# Side-chain changes in a minibinder against guanine deaminase

The target is bacterial guanine deaminase.

Target sequence: MTNFIKRTIELATENVKQGGRPFACIITQNNVIVAEGTNQVAQTKDPTAHAEIVAIREATAKLKTEHLTDCEFFILAHPCPMCLAAMYYCSPLKVTFITTRDEYKKYYEDHRKYSEFSAIVRD

Starting binder sequence: QIFEKPPKSEEQIILLGLAAALQQGSPKVRKRVLEYLDKNYGISPKESKKEIIEKIAERILNQ

All structures and binding outcomes here are computed predictions, not measurements, and only experiments could confirm them.

## E54Q + L61F

Q: How do these changes in the binder's third helix compare with the starting baseline?

A: The calculation strongly disfavors them. In the baseline, E54 forms a salt bridge with target K17, and L61 rests against target E10 and T13. The variant has no reliable placement and is dropped. Losing the charge or adding a bulky ring could each be responsible.

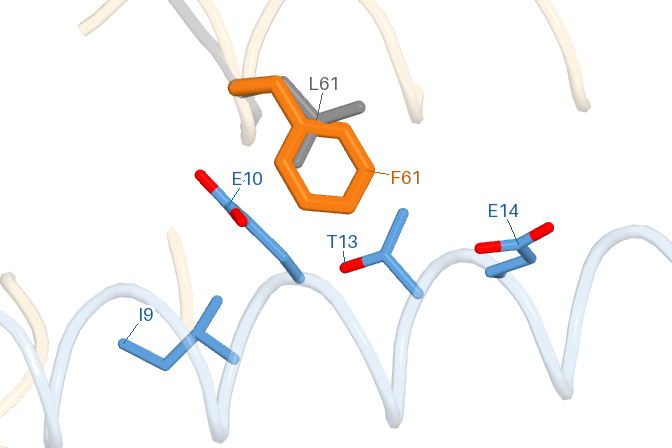
L61F overlaid on the baseline pose near target E10 and T13, with the old side chain gray, the new one orange and target residues blue. The close-ups each come from a single predicted structure, whose polar contacts are dashed; the text counts only contacts that most of the models share.

## I2F + L16M

Q: What about a ring near the binder's N-terminus and a methionine in its first helix?

A: This variant is heavily disfavored, and its pose is uncertain. Baseline I2 touches target L93, while L16 nestles among target A12, T13, V16, P22 and L76. Flexible methionine may fill that hollow less snugly, though neither change is isolated. The baseline stays.

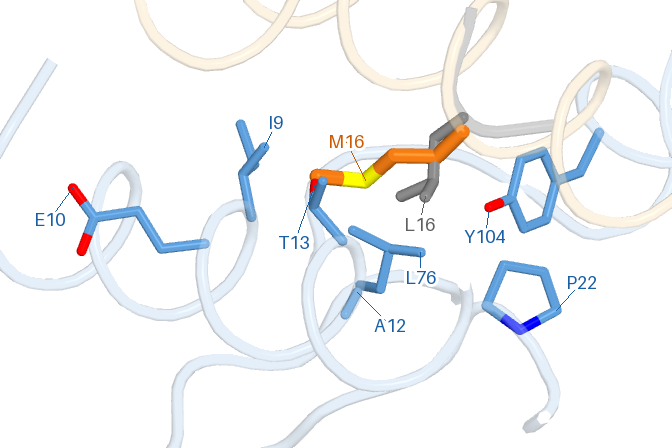
L16M overlaid on the baseline pose near target A12, T13, P22 and L76.

## Q23N

Q: What happens when this first-helix amide is shortened by one carbon?

A: It is strongly disfavored, leaving no dependable binding geometry. Binder Q23 hydrogen-bonds to the backbone of target V16. Asparagine offers the same chemistry with less reach, so it probably cannot span the gap. Glutamine stays.

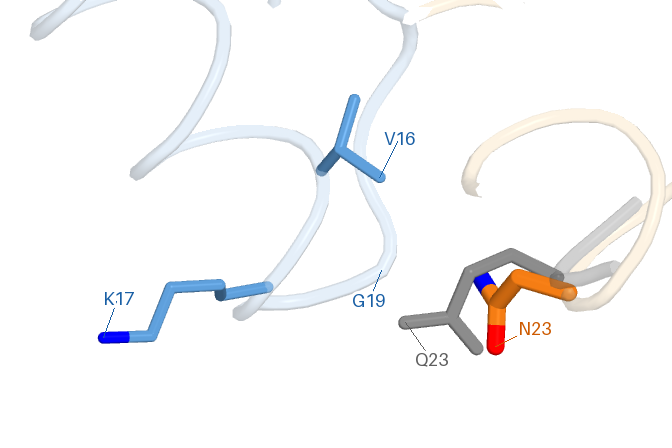
Q23N overlaid on the baseline pose near target V16, K17 and G19.

## A20V + E54I

Q: How do branched hydrophobic residues fare in the binder's first and third helices?

A: The calculation disfavors the pair and cannot place it reliably. Baseline A20 sits against target P22 and Y108, where valine may be crowded, and isoleucine cannot replace the salt bridge to target K17. Both changes are dropped.

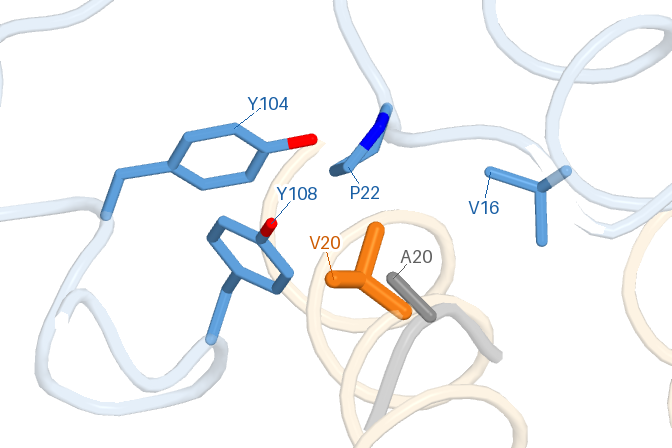
A20V overlaid on the baseline pose near target P22 and Y108.

## E54P + I60P

Q: What follows from placing two prolines in the binder's third helix?

A: The variant is heavily disfavored, with no settled pose. Baseline I60 only grazes target I9 and T13, but proline lacks the backbone NH that a helix relies on. Distortion likely compounds the loss of charge opposite target K17. The baseline holds.

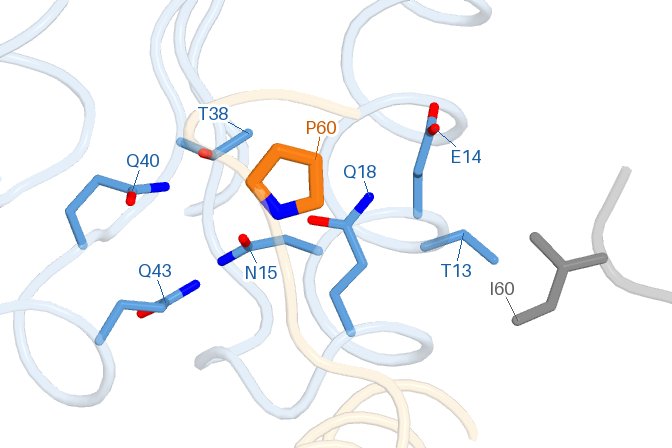
I60P overlaid on the baseline pose near target T13 and E14.

## S26D + V29Y

Q: How do an aspartate in a binder loop and a tyrosine in the second helix perform?

A: The calculation is essentially indifferent. Both original residues merely brush target E109. Now D26 contacts and hydrogen-bonds to target H111, and Y29 hydrogen-bonds to E109. Such bonds may only repay the cost of displacing water. Neither change is kept.

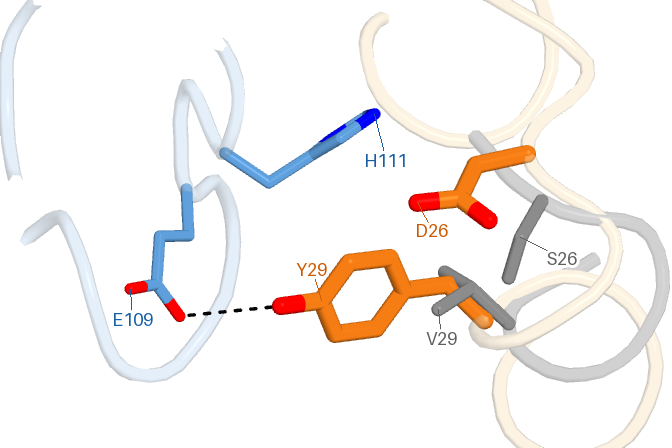
V29Y and S26D with target E109 and H111.

## A19R + Q24A

Q: What if one first-helix side chain grows while another shrinks?

A: Together they are strongly disfavored, and no trustworthy pose emerges. Alanine cannot make the hydrogen bonds from binder Q24 to target Y108 and the G20 backbone. Binder A19 only skims target V16, but arginine may not fit there. Either could explain the loss, and the baseline stands.

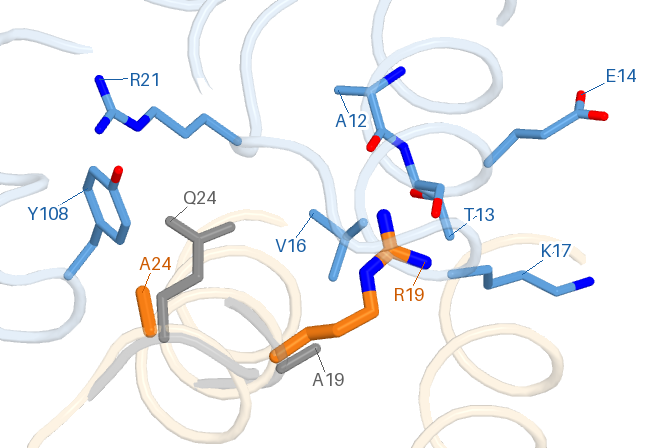
Q24A and A19R overlaid on the baseline pose near target V16, R21 and Y108.

## G17F

Q: How does the binder respond to phenylalanine replacing a first-helix glycine?

A: The calculation strongly favors it, and it becomes the baseline. G17 scarcely reaches target Y104, Y107 and Y108. F17 settles among target P22, F23, L76, T99, Y104 and Y108, apparently filling a vacant, largely hydrophobic pocket with aromatic walls. Replacing glycine may also steady the helix. The gain comes despite binder P6 losing contact with target I98, and binder I13 with target Y104.

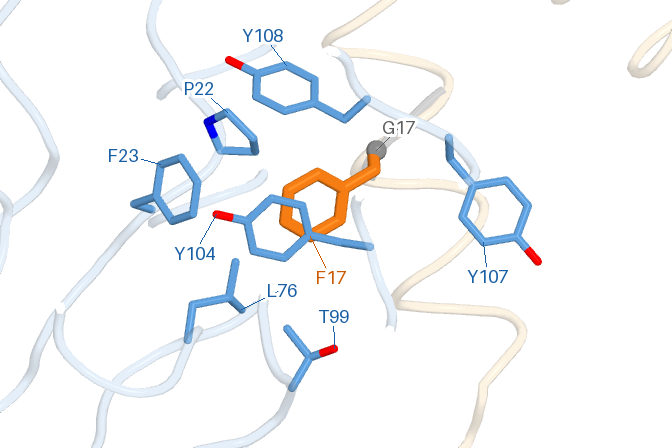
G17F with target P22, F23, L76, T99, Y104 and Y108.

## Q12M + L16V

Q: With F17 in place, what do these first-helix changes do?

A: They are disfavored and not kept. M12 leans on target I9, which Q12 hardly touches. However, binder V16 retains only target P22, giving up leucine's contacts with target A12, T13, V16 and L76, and binder L61 loses target T13. The shorter valine plausibly leaves a gap that outweighs anything methionine adds.

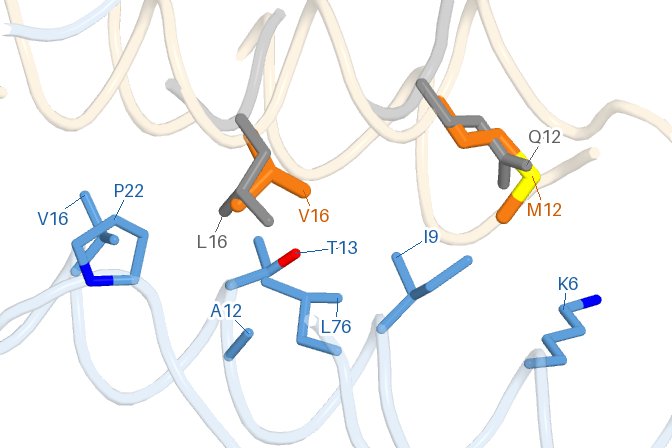
L16V and Q12M with target I9, A12, T13, V16, P22 and L76.

## L16F + Q24N

Q: What about a ring at binder position 16 and a shorter amide at 24?

A: Strongly disfavored, this variant lacks a convincing pose. Phenylalanine may overfill leucine's site beside target A12 and L76, while asparagine may fall short of target G20 and Y108. Their effects cannot be separated, and the baseline remains.

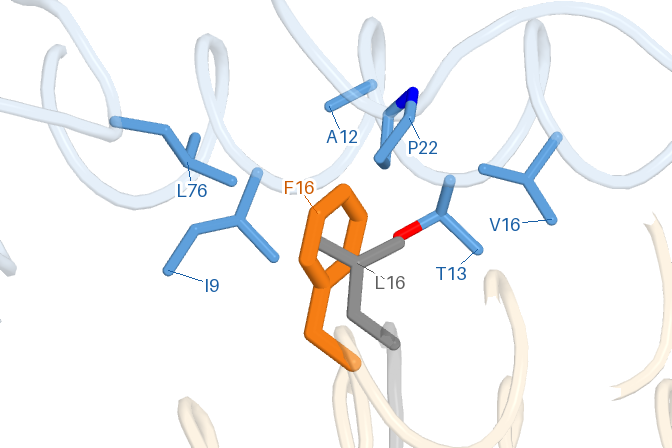
L16F with target A12, T13, V16, P22 and L76.

## A20I + A57Y

Q: How does enlarging two helical alanines in the binder turn out?

A: The calculation heavily disfavors it and finds no clear docking arrangement. Baseline A20 lies against target P22 and Y108, and A57 against target K17. Where a methyl group already makes contact, larger groups probably push the surfaces apart. Both alanines stay.

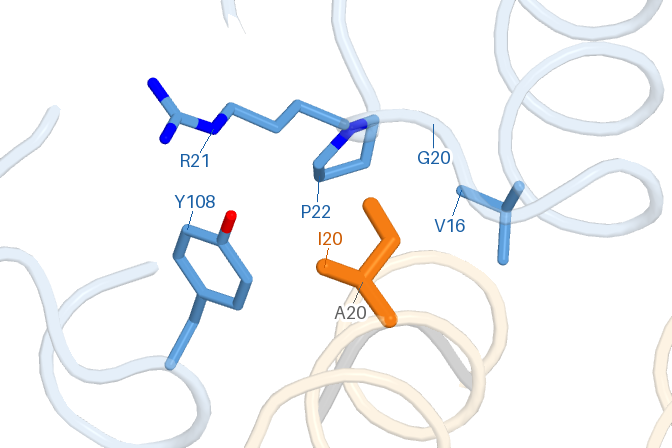
A20I overlaid on the baseline pose near target P22 and Y108.

## P6V + V29M

Q: What comes of valine in the binder's strand and methionine in its second helix?

A: This pair is favored and joins the baseline. P6 touches target I5 and T96, whereas V6 touches I5 and I98 and adds a backbone hydrogen bond with target F97. Valine supplies the NH that proline lacks, which likely extends the strand pairing. M29 lies against target E109, which V29 only brushes, and binder Q24 gains a bond to the target G19 backbone. Either change may contribute.

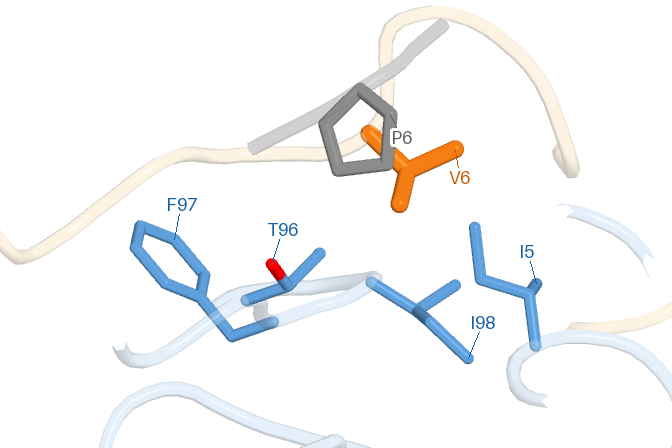
P6V with target I5, T96, F97 and I98.

## I2S + F3N

Q: How do polar residues fare where the binder's strand begins?

A: The calculation disfavors them, so the baseline stays. S2 preserves the backbone bond with target V95 but loses isoleucine's contact with target L93. F3 reaches target P79, L84, M87 and V95, whereas N3 just grazes V95 and F97. Backbone pairing seems to need hydrophobic cover alongside it.

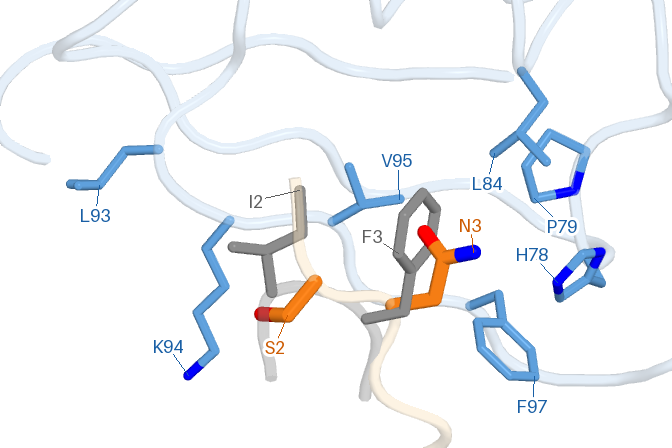
F3N and I2S with target P79, L84, L93, V95 and F97.

## L18M

Q: What is the effect of exchanging this first-helix leucine for methionine?

A: It is neither favored nor disfavored appreciably, and the baseline is unchanged. Both side chains rest on target Y107, suggesting that either nonpolar shape serves. Binder M29 also picks up Y107, without evident benefit.

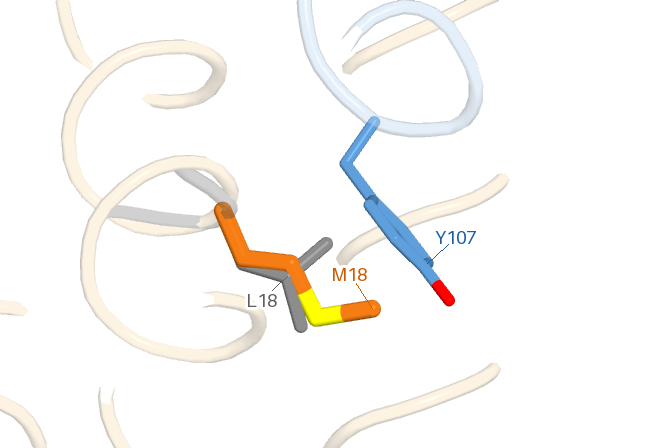
L18M with target Y107.

## I14S + F17W

Q: How do a small polar residue and a larger ring combine in the first helix?

A: The combination is disfavored and dropped. S14 loses isoleucine's hold on target Y107. W17 gains Y107 but gives up target L76, while binder I13 loses target T99 and binder A20 loses target V16 and Y108. Tryptophan may wedge the helix outward, though serine could share the blame.

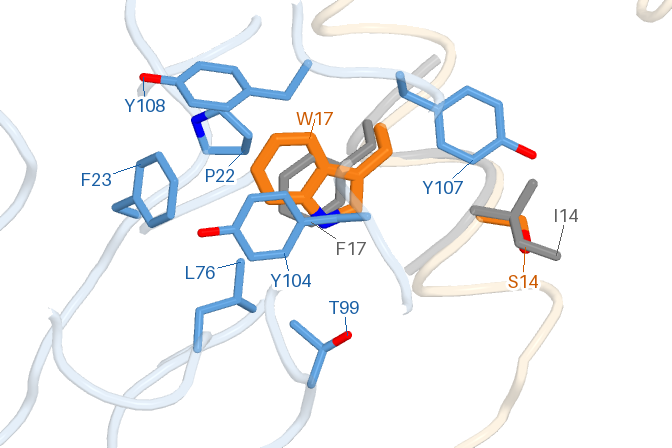
F17W and I14S with target P22, F23, L76, Y104, Y107 and Y108.

## I14R + L18M

Q: What happens when arginine at binder position 14 accompanies methionine at 18?

A: The calculation favors this variant, making it the baseline. Both new residues contact target Y107, as their predecessors do. Elsewhere, binder K8 gains target I98 and T99, and binder Q23 gains target G19. Since L18M alone is neutral, arginine probably drives the gain, alone or with methionine. Its long, cationic side chain can suit a tyrosine ring, but the local contacts do not settle the reason.

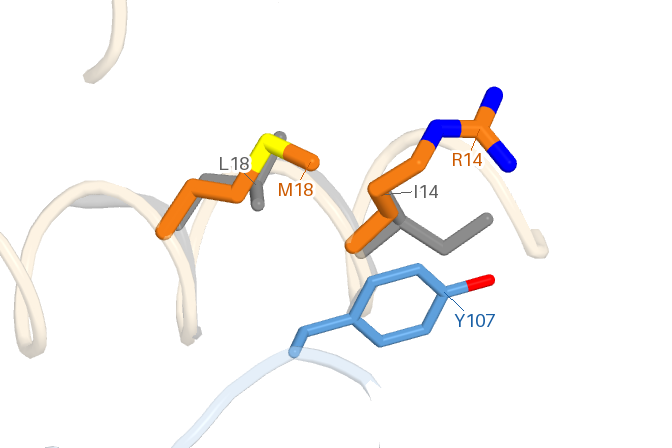
I14R and L18M with target Y107.

## What this target wants from a binder

The best design carries P6V + I14R + G17F + L18M + V29M. The calculation strongly favors it over the start and models its interface with confidence.

Final binder sequence: QIFEKVPKSEEQIRLLFMAAALQQGSPKMRKRVLEYLDKNYGISPKESKKEIIEKIAERILNQ

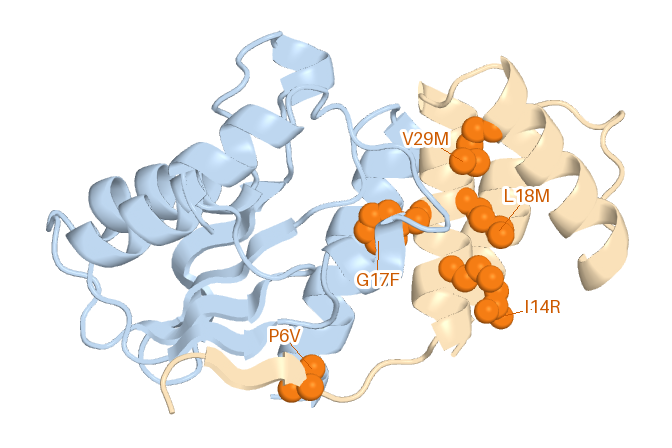
The final complex, with the target pale blue, the binder pale orange and side chains that differ from the start as orange spheres.

The predictions favor a binder strand that pairs with the backbone of target V95 and F97. It carries a large hydrophobic residue at 3, valine at 6, and charges at 4 and 5 that complement target K94 and E103.

On the binder's first helix, the clearest predicted gain is phenylalanine at 17, in the pocket around target F23, L76 and Y104. Around it, the favored designs keep leucine at 16, alanine at 20, long side chains at 14 and 18 against target Y107, and glutamines at 23 and 24 that reach the target backbone. On the third helix they retain acidic E54 and small A57 beside target K17, with L61 against target E10 and T13.

The predictions argue against shortening those glutamines, resizing binder L16, enlarging the contact alanines, making positions 2 and 3 polar, removing the E54 charge or putting prolines in a helix. Apart from Q23N, these cautions come from paired changes, so they are less certain for any single position.